# Designing a minibinder against SAMN02745217_04194

Our target was the putative regulatory protein SAMN02745217_04194, from the Terrabacteria group.

Target sequence: MNRLINVGFGNVVNADKIVGIISPEAAPIKRLVQNAKDAGNAIDATCGRKTKAVLVMDSGHLVLSSLLPDTISNRVNMKEISE

Starting binder sequence: SPVLMREAKALLKNTKKLIKDTKKLVKKISPSEKKLLKEAKKILKDLKKVKKKVKALIKDPGPNPFPKLGYQEDAYLSLKADYDEAKKENDANN

Folding the sequences together gives this model.
């Protein structure tokens, strides 16, 4: 049940708790991210780089990553473990 | 230990591959893209440091943990995504 994957720079999340992985290009998604930041529900895992993916967690938190959604999805699907 | 040496050699191989990929990216980045180029060169410099540490570990294994490649890999992937996005926009303008 607890499959941990690296979503960038050693930040790991439970892959089984990911509801979706969304590109932050559209204005409504950017507003969603800003609202989550204002509410304290955004976890910045970008290490100061441009956000390329927004992970929607089952808790309602957003995890921001500088890796592409496809990159994160491949890590989930490949079940890469060791870092 | 044979297992640890095998892992160290695999890490060296992966580090060398990432250096090769980063060098290719440096060559593709226009000199006018100074911020991207600076970041790519920093990644390359950091990868060379990892390579040096791994080579030293292979020669003289000790109790210290292996250097981690994951940070530099994620830095490369993030930067390559930035480059690919910029290139797609430029190609679409032609």
């Amino acid at each position: 049940m607890n499959r941990l994957i690296n979503v960038g720079f050693g930040n790991v999340v439970n892959a089984d708790k990911i509801v979706g992985i969304i590109s932050p290009e559209a204005a409504p998604i950017k507003r969603l991210v800003q609202n989550a930041k204002d509410a304290g529900n955004a976890i910045d895992a970008t290490c100061g780089r441009k956000t390329k993916a927004v992970l929607v967690m089952d808790s309602g938190h957003l995890v921001l990553s500088s890796l592409l959604p496809d990159t994160i999805s491949n890590r989930v699907n490949m079940k890469e473990i060791s870092e | 230990s044979p297992v640890l040496m095998r892992e160290a050699k695999a890490l060296l191989k992966n580090t060398k591959k990432l250096i090769k990929d980063t060098k290719k990216l440096v060559k593709k980045i226009s000199p006018s893209e100074k911020k991207l180029l600076k970041e790519a060169k920093k990644i390359l410099k950091d990868l060379k440091k990892v390579k040096k540490k791994v080579k030293a570990l292979i020669k003289d294994p000790g109790p210290n943990p292996f250097p981690k490649l994951g940070y530099q890999e994620d830095a490369y992937l993030s930067l390559k995504a930035d480059y690919d996005e910029a290139k797609k926009e430029n190609d679409a303008n032609n």

Every structure and outcome here came from a computer prediction, and none from an assay.

## Along the binder's third helix

We began with G70E, where the binder's Gly70 had no lasting contact with the target. The variant was predicted to perform better than the starting design and became the running best. Glu70 only grazed target Asn6 and Gly10, which explained little. Glutamate suits a helix better than glycine does, so it may have steadied the binder itself.

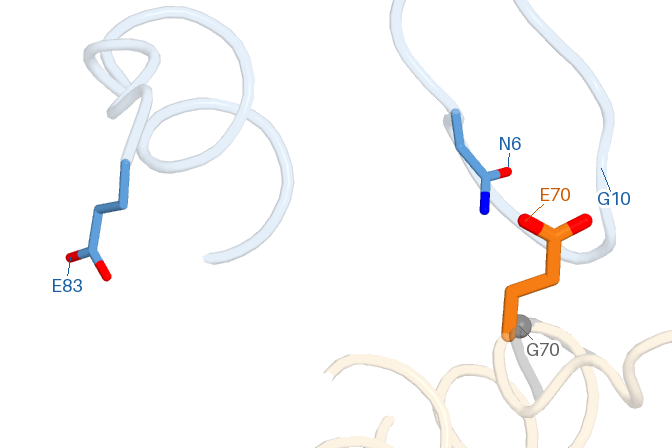
G70E is shown with the old side chain in gray, the new one in orange, and target Asn6, Gly10 and Glu83 in blue. Dashes in these pictures mark polar contacts in a single prediction; the text follows the consensus of the predictions, so the two can differ.

Next came E85D. The binder's Glu85 formed salt bridges with target Lys50 and Lys52. Applied to the running best, this replacement was computed to be roughly binding-neutral, and Glu85 stayed. The shorter aspartate reached only Lys52, which suggested some latitude in how this position paired with the lysines.

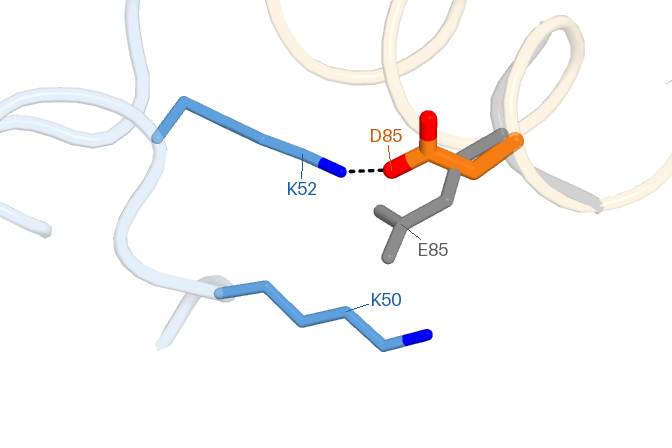
E85D is shown beside target Lys50 and Lys52.

S78F replaced the binder's Ser78, which rested against target Ser66 and hydrogen-bonded to its backbone. With it, the binder was expected to bind far less avidly than the running best. The variant could not be placed reliably on the target, perhaps because the ring needed more room than the site offered.

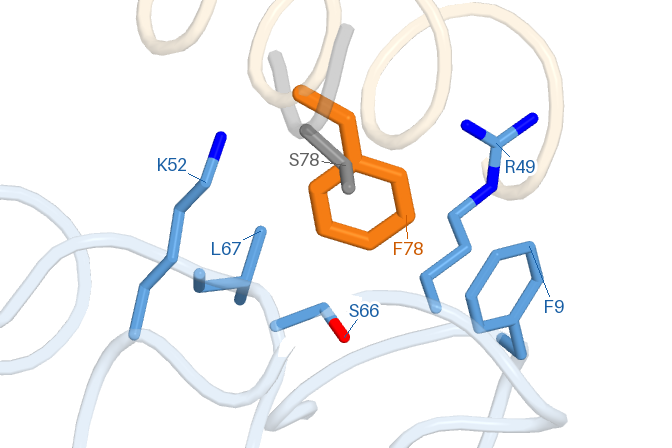
S78F appears among target Phe9, Arg49, Lys52, Ser66 and Leu67.

S78V changed the same serine, the partner of target Ser66. Against the target, this variant was predicted to outperform the running best, and it was carried forward. Val78 nestled against target Phe9, Arg49 and Ser66. Its compact, nonpolar side chain apparently outweighed the loss of both the serine's hydrogen bond and the salt bridge from binder Glu85 to target Lys52.

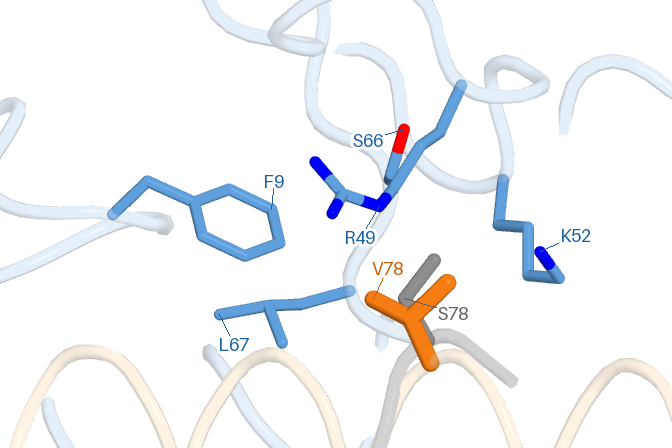
S78V appears among target Phe9, Arg49, Lys52, Ser66 and Leu67.

V78A then shortened the valine that lay against target Phe9, Arg49 and Ser66. Applied to the running best, it disfavored predicted binding. Ala78 merely brushed target Arg49, Ser66 and Leu67, while binder Glu85 regained target Lys52 but sat near the like charge of target Glu25. Alanine was probably too small to fill the space.

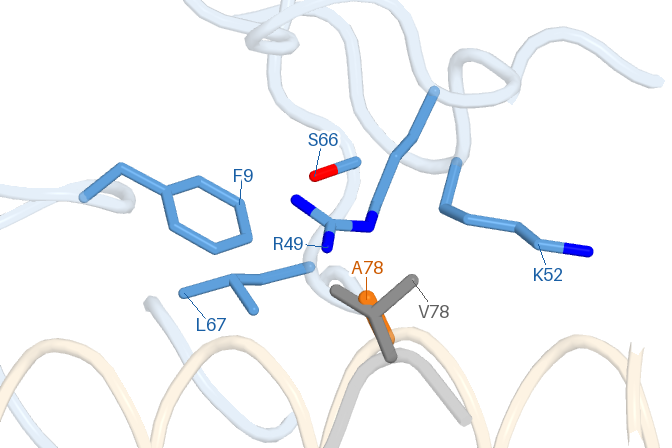
V78A is shown with target Phe9, Arg49, Lys52, Ser66 and Leu67.

## Around target Lys52 and Ser66

One helical turn along, D82W replaced the binder's Asp82, which formed a salt bridge with target Lys52. With this change, the binder was expected to bind much less avidly than the running best. No trustworthy arrangement of the complex emerged. Lost charge, added bulk or both could have been responsible.

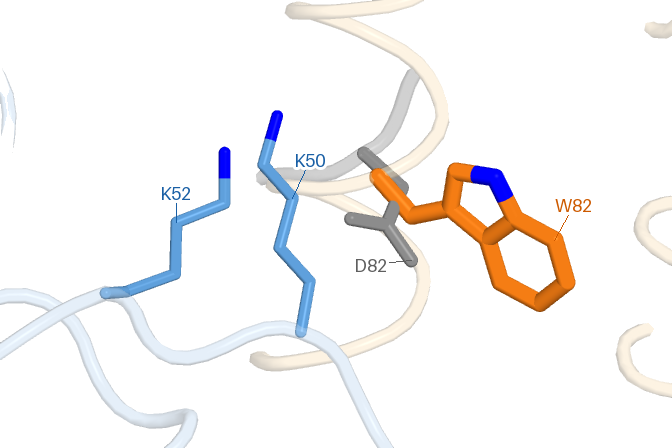
D82W is shown beside target Lys50 and Lys52.

Next door, A81W replaced the binder's Ala81, which sat against target Lys52 and Leu68. The variant was predicted to perform far worse than the running best. Its position on the target was uncertain, and a plausible reading was that the helix lay too close here to admit a tryptophan.

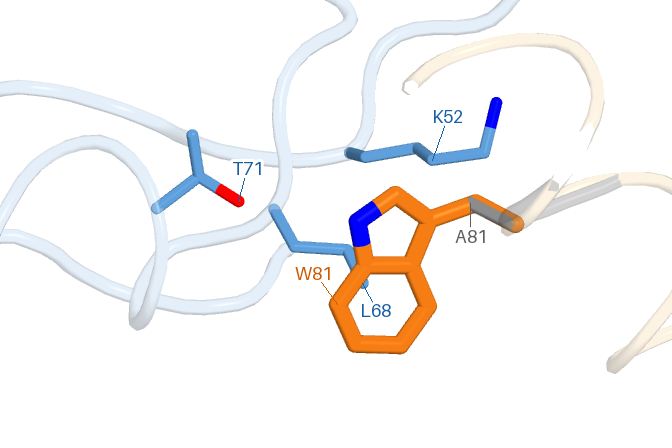
The A81W variant is laid onto the earlier design's pose, with target Lys52, Leu68 and Thr71.

D82Q brought us back to the aspartate paired with target Lys52. Applied to the running best, it strongly disfavored modelled binding, and the prediction settled on no reliable complex. Glutamine is polar and much smaller than tryptophan, but both are neutral, so the negative charge at binder position 82 probably mattered.

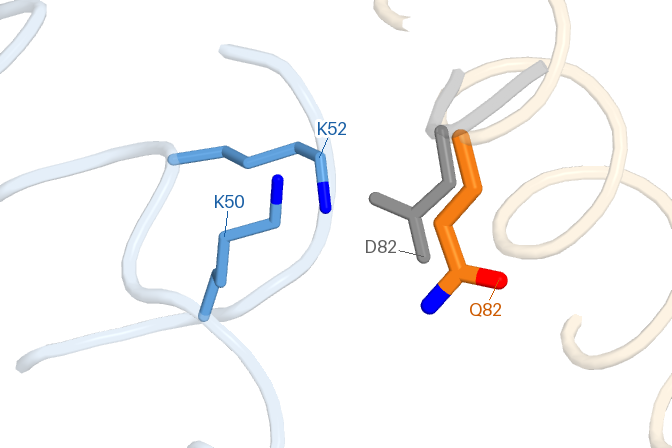
The D82Q variant is laid onto the earlier design's pose, with target Lys50 and Lys52.

V78E put an acid where the binder's Val78 met target Phe9, Arg49 and Ser66. With it, the binder was expected to hold the target far less avidly than the running best. There was no dependable placement to inspect. Even with an arginine nearby, partly burying a carboxylate was likely costly.

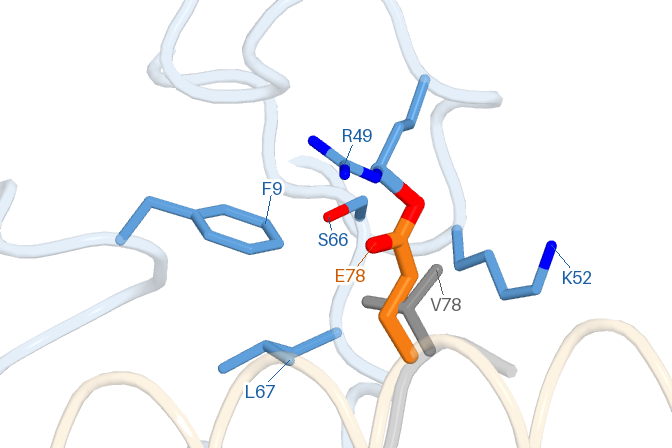
V78E appears among target Phe9, Arg49, Lys52, Ser66 and Leu67.

## Around target Phe9 and Leu67

The next step was a pair, Y71W/Q72L. The binder's Tyr71 leaned on target Phe9, while its Gln72 had no persistent target partner. The variant was predicted to perform better than the running best, and both replacements were kept. Trp71 still lay against Phe9, Leu72 found no steady partner, and binder Glu39 lost its salt bridge with target Arg49. The broader ring may have covered Phe9 better, or leucine may have supported the fold, but neither was tested alone.

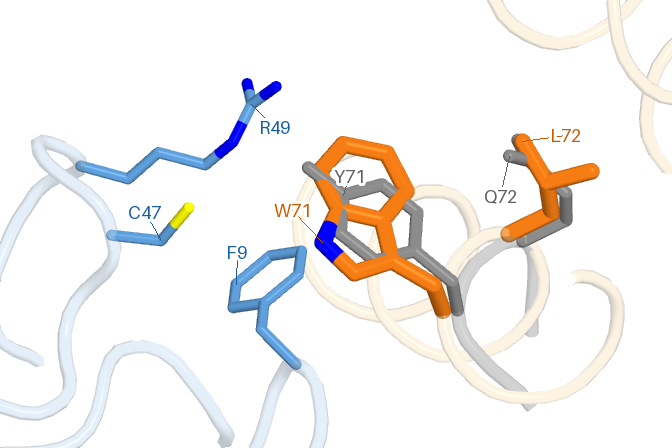
Y71W/Q72L is shown with target Phe9, Cys47 and Arg49.

L77T changed the binder's Leu77, which only skimmed target Leu67, Thr71 and Arg75. Applied to the running best, it was computed to disfavor binding sharply. Yet Thr77 packed against Leu67, so the contacts did not account for the drop. Threonine, which branches close to the backbone, may have supported the helix less well.

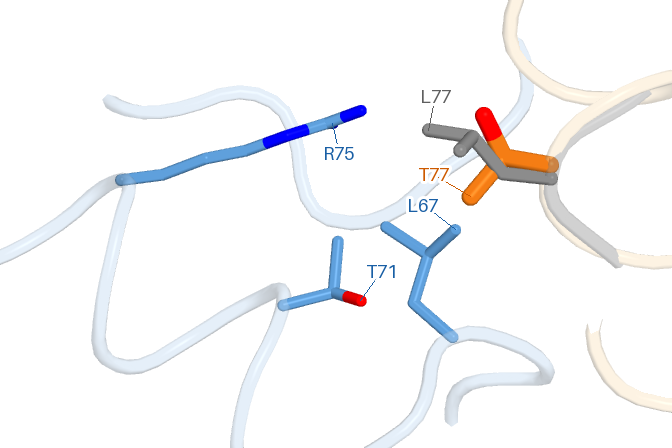
L77T is shown beside target Leu67, Thr71 and Arg75.

V78W returned to the binder valine seated against target Phe9, Arg49 and Ser66. With tryptophan there, the binder was expected to bind far less avidly than the running best, and it took up no convincing position. As with phenylalanine, the ring probably exceeded the available space.

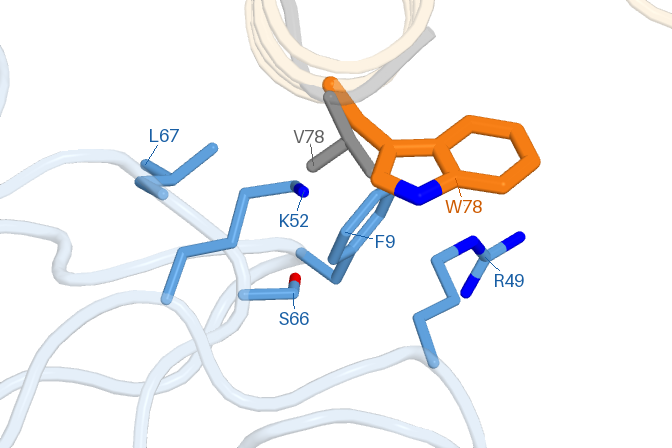
V78W appears among target Phe9, Arg49, Lys52, Ser66 and Leu67.

L77M revisited the leucine in light contact with target Leu67, Thr71 and Arg75. Against the target, this variant was predicted to fare much worse than the running best. Met77 just grazed Leu67. Methionine is nonpolar and comfortable in a helix, so leucine's particular shape seemed to count as well.

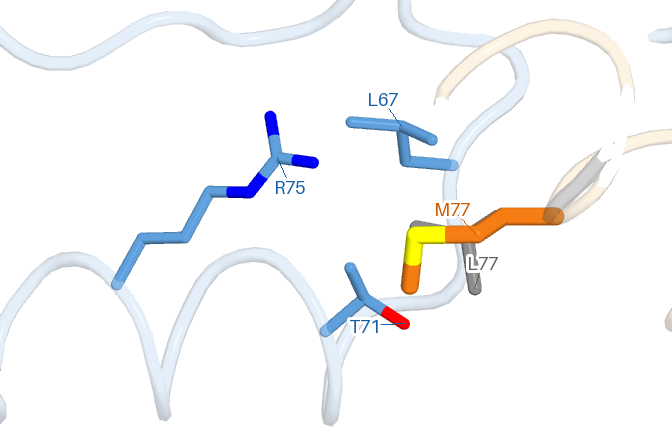
L77M is shown beside target Leu67, Thr71 and Arg75.

Then came D74V/V78E. The binder's Asp74 hydrogen-bonded to target Asn6 and the backbone of Phe9, lay against Gly8 and Phe9, and formed a salt bridge with Arg75. Binder Val78 met target Phe9, Arg49 and Ser66. Applied to the running best, the pair heavily disfavored predicted binding and left the complex unresolved. Because V78E had already caused a large drop alone, this step could not tell us the cost of losing Asp74.

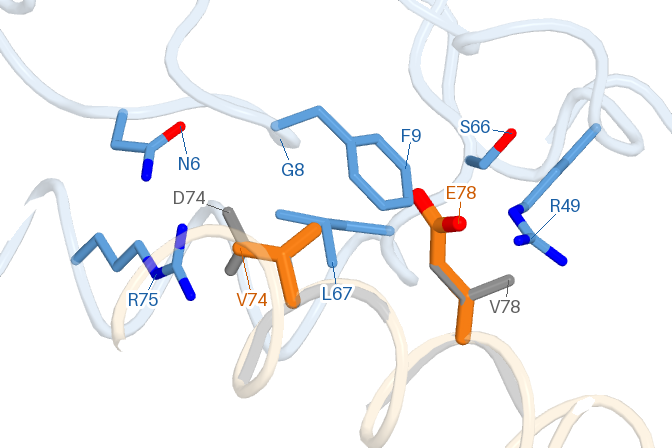
The D74V/V78E variant is laid onto the earlier design's pose, with target Asn6, Gly8, Phe9, Arg49, Ser66, Leu67 and Arg75.

## The flanks of the third helix

A75L enlarged the binder's Ala75, which made only glancing contact with target Phe9. With it, the binder was expected to bind more avidly, and the variant became the running best. Leu75 packed against Phe9, joining binder Trp71 and Val78, and probably buried more of that ring.

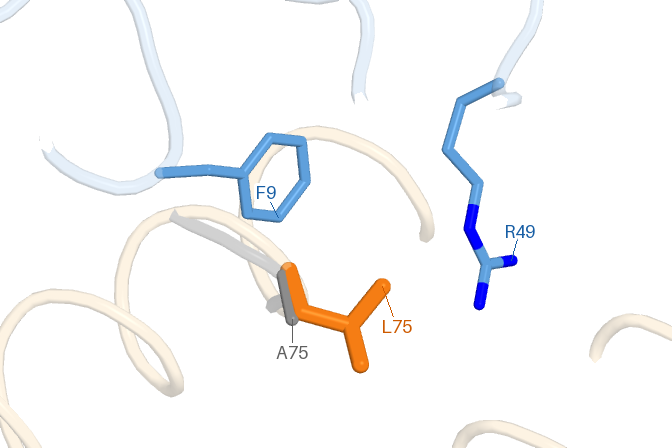
A75L is shown with target Phe9 and Arg49.

L79E replaced the binder's Leu79, which lightly touched target Arg49. The variant was predicted to perform worse than the running best. Glu79 made no lasting target contact, although binder Trp71 gained contact with target Cys47 and binder Glu85 bridged to target Lys52. The design may have given up useful nonpolar packing for a charge that never paired with the arginine.

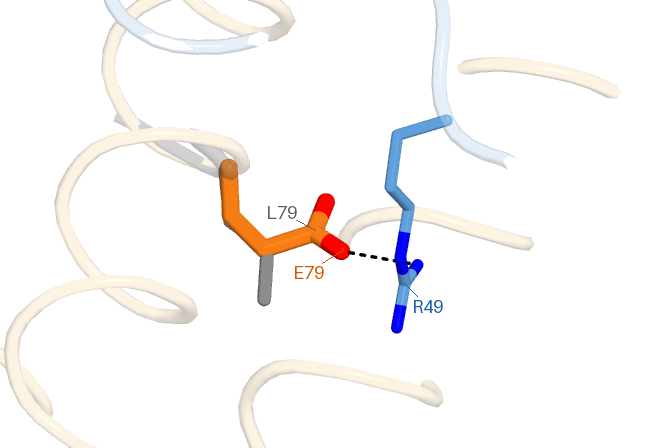
L79E is shown beside target Arg49.

L77N put an amide where the binder's Leu77 brushed target Leu67, Thr71 and Arg75. Applied to the running best, it strongly disfavored computed binding. Asn77 brushed the same residues, so the contacts offered no explanation. Taken with threonine and methionine, it suggested that this position needed leucine's combination of shape, nonpolar character and helix preference.

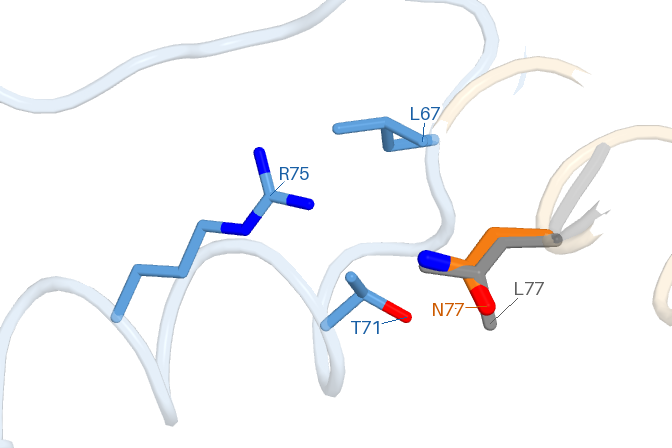
L77N is shown beside target Leu67, Thr71 and Arg75.

## The whole interface

The best design overall carried G70E/Y71W/Q72L/A75L/S78V. It was predicted to bind far better than the start, with a confidently modelled interface.

Final binder sequence: SPVLMREAKALLKNTKKLIKDTKKLVKKISPSEKKLLKEAKKILKDLKKVKKKVKALIKDPGPNPFPKLEWLEDLYLVLKADYDEAKKENDANN

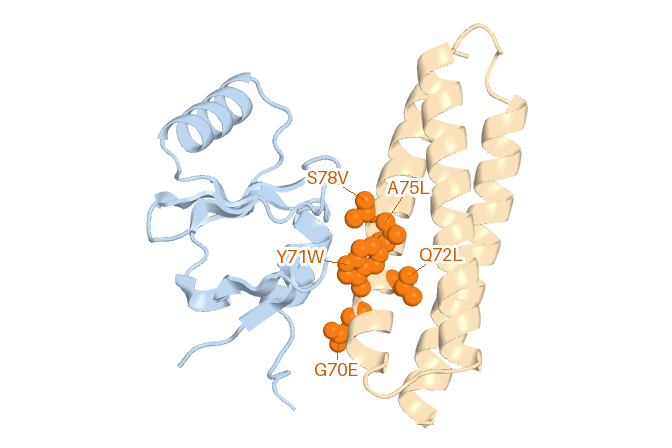
The final complex has the target in pale blue, the binder in pale orange, and the side chains that differ from the start as orange spheres.

So what did this target want from a binder? The predictions favored nonpolar side chains around target Phe9: an aromatic ring at binder position 71, leucine at 75 and a compact valine at 78. Trp71 was favored in company with Leu72, and glutamate was preferred to glycine at 70. Binder Asp74 supplied hydrogen bonds and a salt bridge to target Arg75, though its contribution was never isolated.

The favored design also set acids opposite the target's basic residues. Binder Asp82 paired with target Lys52 and tolerated neither neutral replacement, while position 85 accepted either acid. In the final complex, binder Glu39 and Glu85 paired with target Lys50, and binder Asp46 with target Arg49, despite the like charge of binder Lys42 nearby.

Finally, the predictions favored keeping the binder's Leu77, Leu79 and small Ala81. They argued against aromatic rings, glutamate or alanine at 78, glutamate at 79 and tryptophan at 81, and against assuming that a residue in light contact with the target was free to change.